# A nanobody against a DUF695 domain-containing protein

The surface this nanobody covers combines helices bearing aromatic and charged side chains with neighbouring loops and short stretches of strand. It belongs to a DUF695 domain-containing protein from Alphaproteobacteria. The structures and binding effects described here may be plausible, but all are computed and none is measured.

Target sequence: MFIRFVCDRPVDGLDARAGFFVAAYELRDDPELDQYSAQYLEDLLAWFRENLQLPDRFSGSKHDREKEFTRGLSWFRPEADEAIDKAWELAAFLEMHGYQIELLKTDRPGNILYADDDQLVADPYAETPR

Starting nanobody: QVQLQESGGGLVQAGSSLRLACAATGSIFKFDAMGWYRQAPGKQRGMVAIISSDGSTNYADSVKGRFTISRDNAKNTVYLQMNSLKPEDTATYYCHAAKSPTNIFSADAVNYWGQGTQVTVSS

The two are predicted to dock like this:
Amino acid sequence: MFIRFVCDRPVDGLDARAGFFVAAYELRDDPELDQYSAQYLEDLLAWFRENLQLPDRFSGSKHDREKEFTRGLSWFRPEADEAIDKAWELAAFLEMHGYQIELLKTDRPGNILYADDDQLVADPYAETPR
Amino acid sequence: QVQLQESGGGLVQAGSSLRLACAATGSIFKFDAMGWYRQAPGKQRGMVAIISSDGSTNYADSVKGRFTISRDNAKNTVYLQMNSLKPEDTATYYCHAAKSPTNIFSADAVNYWGQGTQVTVSS
């Protein structure tokens, strides 16, 4: 099953809760966060930057058509063991700082917009957990 | 709180150049990506150019070779140099900035938008 961590923040224009990175960046930008917690959080976020691909798919068309900004939801593949372990570490850290983090699981994330070995972005079906 | 302020739009003749600037204020951290999107009347907002924190760039096919995006990380500012402007480049241009370690095209990124600046290219 594909895995998604969500927080109690809305996604603008979509009936869904935001992924937990929204909470992570909210916490990182909090000026009252102590230096040890701030460094720990930055190290967690840096791990994801260094170990997950950023999508580079601008062209759904190979011709002069401008792409609409995507509103897809991100999921970890069940085989992404190291990324999932790191995601649990981040989720626990966010909960220690007062965020409510929920795990969602599905075999049906939606219409696939992007995929690599560790992750996918999907436009959710009606039945996809939100 | 983050605010994006665009400048440099206007009315120009076809074949002319413009340079757009977007300054981000209120952020204590660099964005992972900044870029420009545009929306013409009756169309949906589309990507024009994106620059990532590692300096890599991506362009819509319709602007490749004519537009250049650049970034000043010390100033949290992104620029769009627009050369050889055509009437079809007429649109409202929006600055975009994102914080995400994984996917800047996902709704799960932290996204910021400017209010837009009008570019009008007359024939």
């Amino acid at each position: 099953m594909f895995i998604r961590f969500v927080c109690d923040r809305p996604v603008d224009g979509l009936d869904a809760r935001a992924g937990f990175f929204v909470a992570a960046y909210e916490l990182r930008d909090d000026p009252e966060l102590d230096q040890y917690s701030a460094q720990y959080l930055e190290d967690l976020l840096a791990w994801f930057r260094e170990n997950l691909q950023l999508p580079d798919r601008f062209s759904g068309s190979k011709h002069d058509r401008e792409k609409e900004f995507t509103r897809g939801l991100s999921w970890f593949r069940p085989e992404a063991d190291e990324a999932i372990d790191k995601a649990w570490e981040l989720a626990a850290f966010l909960e220690m700082h007062g965020y409510q983090i929920e795990l969602l699981k599905t075999d049906r994330p939606g219409n696939i917009l992007y995929a690599d070995d560790d992750q996918l972005v999907a436009d959710p079906y009606a039945e996809t957990p939100r | 709180q983050v605010q994006l302020q665009e400048s440099g739009g206007g009315l120009v003749q076809a074949g002319s150049s413009l340079r757009l600037a977007c300054a981000a204020t209120g952020s204590i951290f660099k964005f992972d990506a900044m870029g420009w999107y545009r929306q013409a009347p009756g169309k949906q907002r589309g990507m024009v150019a994106i620059i990532s924190s590692d300096g890599s760039t991506n362009y819509a096919d319709s602007v490749k070779g004519r537009f250049t995006i650049s970034r000043d990380n010390a100033k949290n500012t992104v620029y769009l140099q627009m050369n050889s402007l055509k009437p079809e480049d007429t649109a409202t241009y929006y600055c975009h900035a994102a914080k995400s370690p994984t996917n800047i095209f996902s709704a799960d990124a932290v996204n910021y938008w400017g209010q837009g600046t009008q570019v009008t290219v007359s024939s």

Numbering runs sequentially along each chain, without an antibody scheme. Every swap is in the nanobody, and each mutant is compared with the working design, the best one so far.

## Phe29Ser

What happens when CDR1 trades an aromatic ring for a small polar group? With Phe29Ser, computed binding goes up.

Phe29 rests against target Arg28, whereas serine finds no lasting partner. Elsewhere, the binder's Pro101 reaches target Leu45 and its Tyr37 leaves target Phe69. These contacts do not readily explain the gain. Ser29 enters the working design.

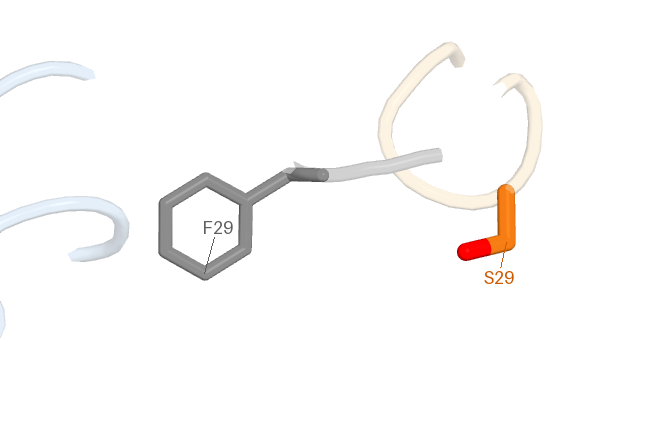
Phe29Ser, with the old side chain in gray and the new in orange; target residues, blue in the close-ups, are too distant to appear here. The close-ups each come from a single predicted structure, whose polar contacts are dashed; a bond that most other predictions lack is treated as absent in the text.

## Asp32Asn and Phe105Trp

How does a neutral CDR1 residue combine with a larger CDR3 ring? Asp32Asn with Phe105Trp is predicted to destabilize the complex greatly.

Asp32 forms a salt bridge with target Arg49 and a hydrogen bond with target Tyr25. Asparagine merely touches Arg49. As the binder shifts, position 105 exchanges target Phe58 and Phe69 for Arg57 and Tyr114. The lost charge pair is a plausible cause, but either swap could be responsible.

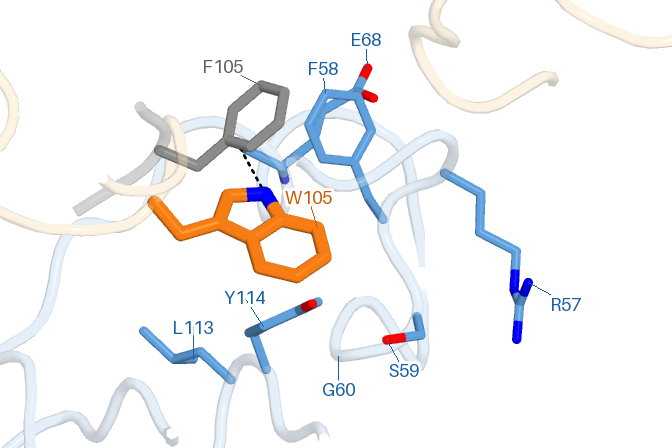
Phe105Trp, with target Arg57, Phe58 and Tyr114.

## Phe105His and Ser106Asp

What do two more polar side chains do in CDR3? Predicted affinity falls sharply with Phe105His and Ser106Asp.

Histidine keeps target Phe69 and adds Thr70, but gives up Phe58. Ser106 hydrogen-bonds to target Ser74 and touches Val121; aspartate does neither, settling against Thr70. The binder moves, and its Ala107 loses a backbone bond to target Gly72. The loop seems to seat differently, though the two swaps cannot be judged apart.

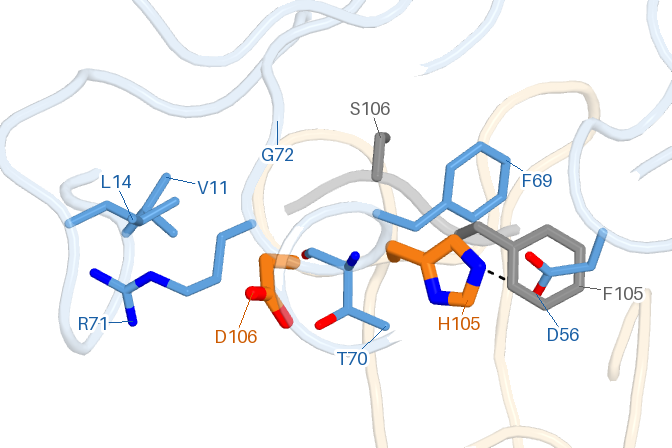
Phe105His and Ser106Asp, with target Phe69, Thr70, Arg71 and Gly72.

## Lys30Arg and Asp32Ile

How does CDR1 respond to a different base and a hydrophobe? The predicted effect of Lys30Arg with Asp32Ile is strongly negative.

The mutant has no reliable modelled placement. In the working design, Lys30 has a backbone hydrogen bond with target Arg28, and Asp32 engages target Tyr25 and Arg49. Isoleucine can supply neither of aspartate's polar bonds, which may account for much of the loss.

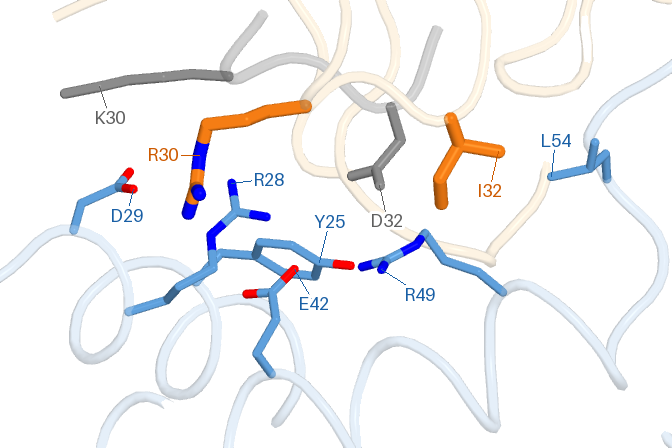
Lys30Arg and Asp32Ile, with target Tyr25, Arg28, Asp29 and Arg49.

## Asp32Arg and Pro101Ile

What follows from reversing a charge and replacing a proline? By the model, the mutant with Asp32Arg and Pro101Ile is far less likely to bind.

Its position on the target is uncertain. Arginine would put a positive charge near target Arg49. Isoleucine removes the rigid CDR3 ring that nestles among target Phe21, Tyr25, Leu45 and Phe48. Either could do the damage.

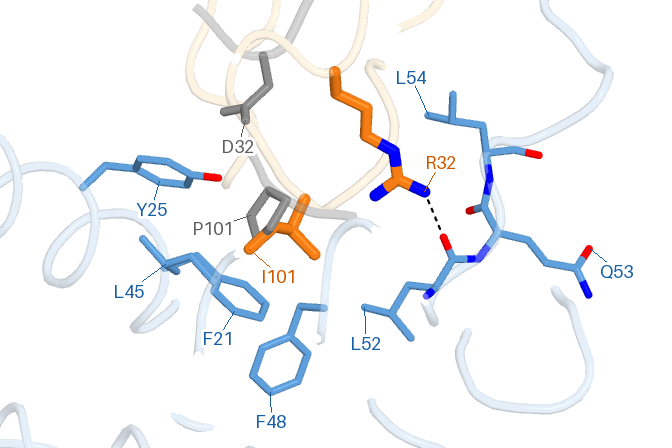
Asp32Arg and Pro101Ile, with target Phe21, Tyr25, Leu45 and Phe48.

## Thr102Tyr and Asp108Tyr

What do two tyrosines bring to CDR3? Computed binding goes far down with Thr102Tyr and Asp108Tyr.

No dependable arrangement emerges. Thr102 normally lies against target Phe21 and Leu52. Asp108 pairs with target Arg4 and hydrogen-bonds to the target backbone at Gly19 and Ser74. The rings may crowd these sites, and one removes the acid, but their shares of the loss are unknown.

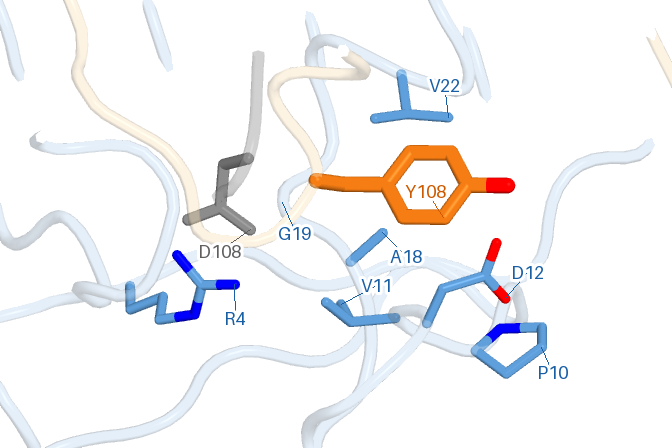
Asp108Tyr, with target Arg4, Ala18, Gly19 and Val22.

## Lys30Arg

What does arginine at position 30 do alone? Lys30Arg is predicted to destabilize the complex.

Arginine retains the backbone bond with target Arg28 and adds a salt bridge to target Asp29, but also brings its charge close to Arg28. The binder's Pro101 loses a backbone bond to target Arg49. Repulsion and that loss may outweigh the new bridge, so the working design stays unchanged.

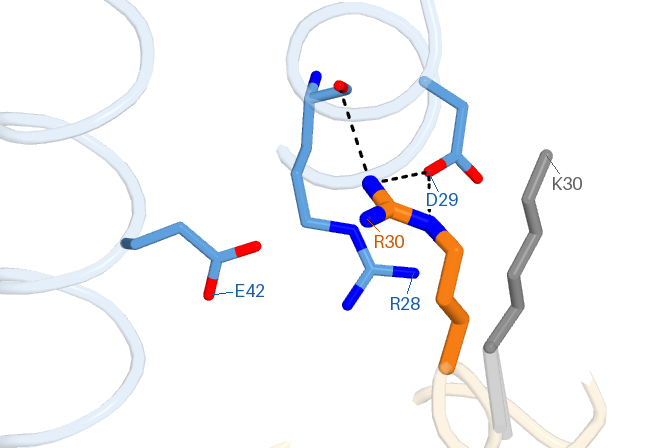
Lys30Arg, with target Arg28, Asp29 and Glu42.

## Lys30Arg and Ser52Val

How does the same arginine fare alongside a CDR2 valine? With Lys30Arg and Ser52Val, predicted affinity rises.

Arg30 again meets both target Asp29 and Arg28. Ser52 only grazes target Pro55, whereas valine sits against target Leu54, a natural hydrophobic partner. The binder shifts, bringing its Tyr37 back onto target Phe69 and its Arg38 into a salt bridge with target Glu66. Since arginine alone scores below the working design, valine probably drives the gain. Both swaps are kept.

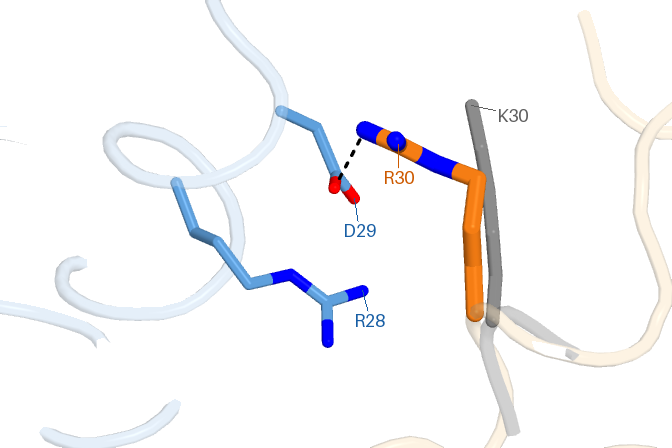
Lys30Arg, with target Arg28 and Asp29.

## Pro101Val

How does a similarly sized hydrophobe compare with the CDR3 proline? Pro101Val has a large negative predicted effect.

Valine still touches target Phe21, Phe48 and Arg49, and adds Leu45, but its packing against Tyr25 gives way to a backbone hydrogen bond. The binder moves, separating its Asp32 from target Tyr25 and its Arg30 from target Asp29. Proline likely shapes the loop as well as filling space.

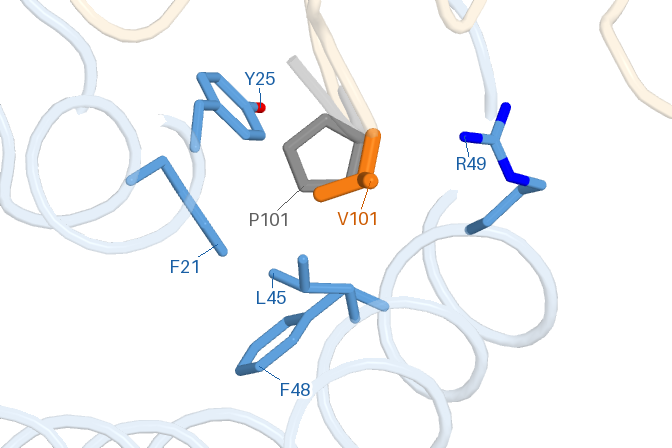
Pro101Val, with target Phe21, Tyr25, Leu45, Phe48 and Arg49.

## Ala109Tyr

What happens when a small CDR3 residue becomes aromatic? Ala109Tyr makes the nanobody much less likely to bind, by the model.

Alanine just brushes target Val22, while tyrosine reaches target Phe21. The binder shifts, and its Tyr37 and Ala107 both leave target Phe69. The added bulk seems to win one contact at the expense of the wider fit.

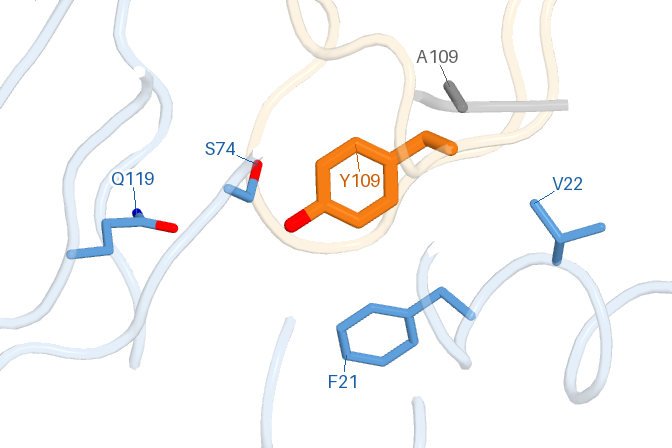
Ala109Tyr, with target Phe21, Val22, Ser74 and Gln119.

## Asp32Ser and Asn111Gly

What comes of shortening side chains in CDR1 and CDR3? Predicted affinity falls steeply with Asp32Ser and Asn111Gly.

Serine touches target Arg49 but lacks aspartate's salt bridge and its bond to target Tyr25. Glycine gives up asparagine's contact with target Phe69, and the binder repositions. Both swaps remove interactions, so neither can be singled out.

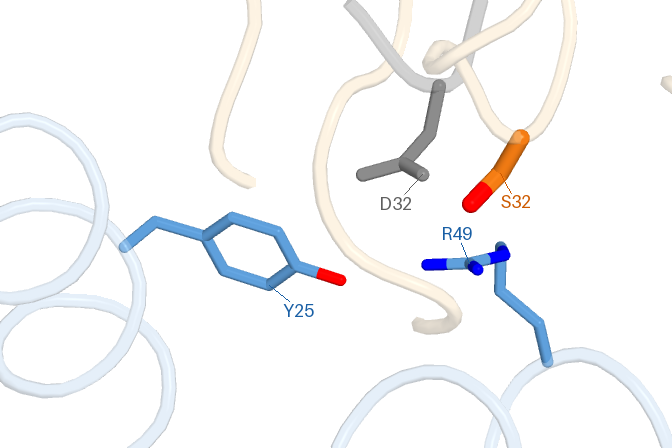
Asp32Ser, with target Tyr25 and Arg49.

## Asn58Asp

What does an added negative charge do in CDR2? Computed binding goes down with Asn58Asp.

Neither side chain holds a consistent contact with the target. Farther away, the binder's Ala107 leaves target Arg71, but the contacts offer no clear explanation.

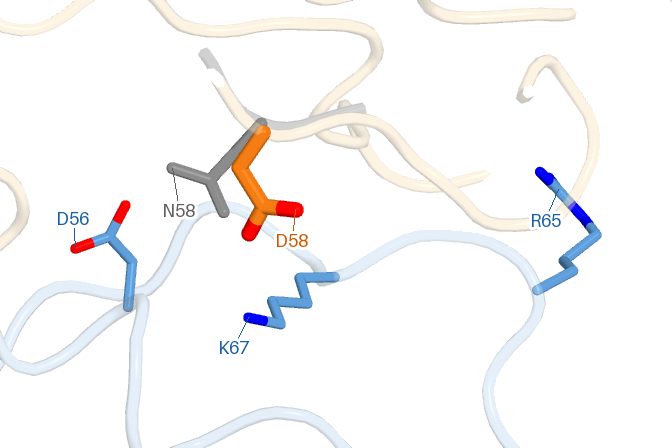
Asn58Asp, with target Asp56, Arg65 and Lys67.

## Phe105Met

How does a flexible hydrophobe compare with the ring at position 105? Phe105Met is predicted to stabilize the complex.

Methionine keeps the backbone bond to target Thr70 and gives up the contact with target Phe58. The binder's His96 now meets target Phe69, and its Asn103 meets target Val121. A more adaptable side chain may let the rest of CDR3 settle. Met105 is carried forward.

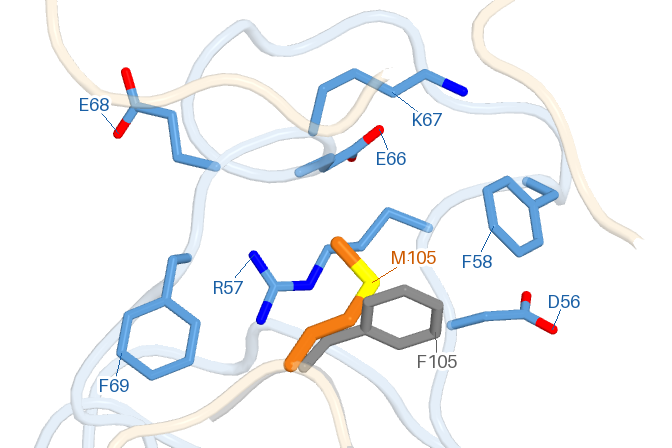
Phe105Met, with target Arg57, Phe58, Lys67 and Phe69.

## Ala107Val

What does a little extra bulk do at position 107 of CDR3? With Ala107Val, computed binding stays about level.

Valine preserves alanine's contacts with target Phe69 and Arg71 and its backbone bond to Thr70, while adding target Val11. There appears to be room, but no clear benefit, and alanine stays.

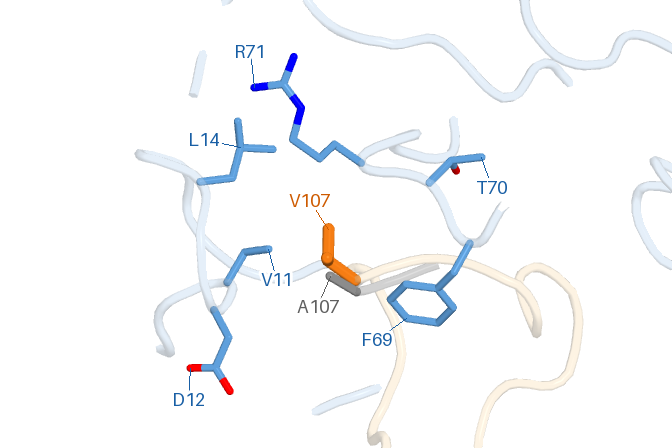
Ala107Val, with target Val11, Phe69, Thr70 and Arg71.

## Met105Asn and Ala109Met

What results from a polar residue at 105 and a longer one at 109? Met105Asn with Ala109Met is predicted to destabilize the complex severely.

The model cannot place this mutant with confidence. Met105 bonds to target Thr70 through its backbone, which asparagine could also do in principle. Ala109 lies lightly against target Val22, and methionine may crowd the area as tyrosine seems to. Neither swap is tested alone.

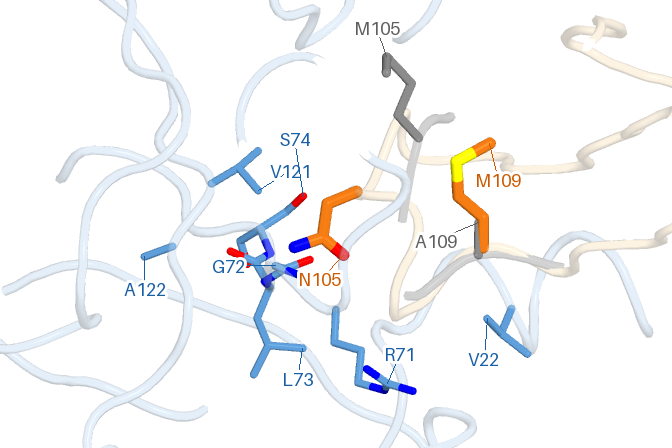
Met105Asn and Ala109Met, laid onto the working design's pose, with target Val22, Arg71, Gly72 and Ser74.

## The resulting design

The best design carries Phe29Ser, Lys30Arg, Ser52Val and Phe105Met. Its predicted binding is far better than that of the start, and its interface is modelled with confidence.

Final nanobody: QVQLQESGGGLVQAGSSLRLACAATGSISRFDAMGWYRQAPGKQRGMVAIIVSDGSTNYADSVKGRFTISRDNAKNTVYLQMNSLKPEDTATYYCHAAKSPTNIMSADAVNYWGQGTQVTVSS

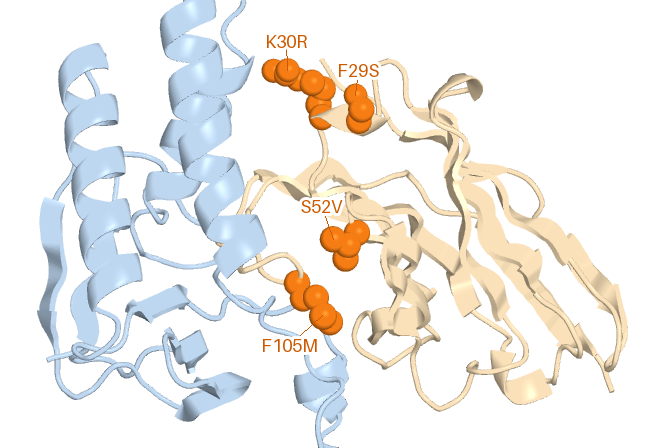
The final complex, with the target pale blue, the binder pale orange and the changed side chains as orange spheres.

## What this target wants from a binder

Along the target's helices, the predictions favor a proline at binder position 101, set against target Phe21, Tyr25 and Phe48. They also favor aspartates at binder positions 32 and 108, facing target Arg49 and Arg4, although those acids are only ever replaced alongside another swap.

Along the target's loops, they favor a small hydrophobe at binder position 52 to meet target Leu54, and methionine over phenylalanine at 105. The binder's Met105 and Ala107 bond to the target backbone at Thr70, while its Tyr37, His96, Asn111 and Trp113 gather on target Phe69. Serine is preferred to phenylalanine at binder position 29, and alanine or valine serves at 107.

The predictions argue against bulk at binder position 109, aspartate at 58, and losing the proline or either key acid. Arginine at 30 appears in a favored design only together with Val52, a reminder that a new salt bridge need not raise predicted affinity.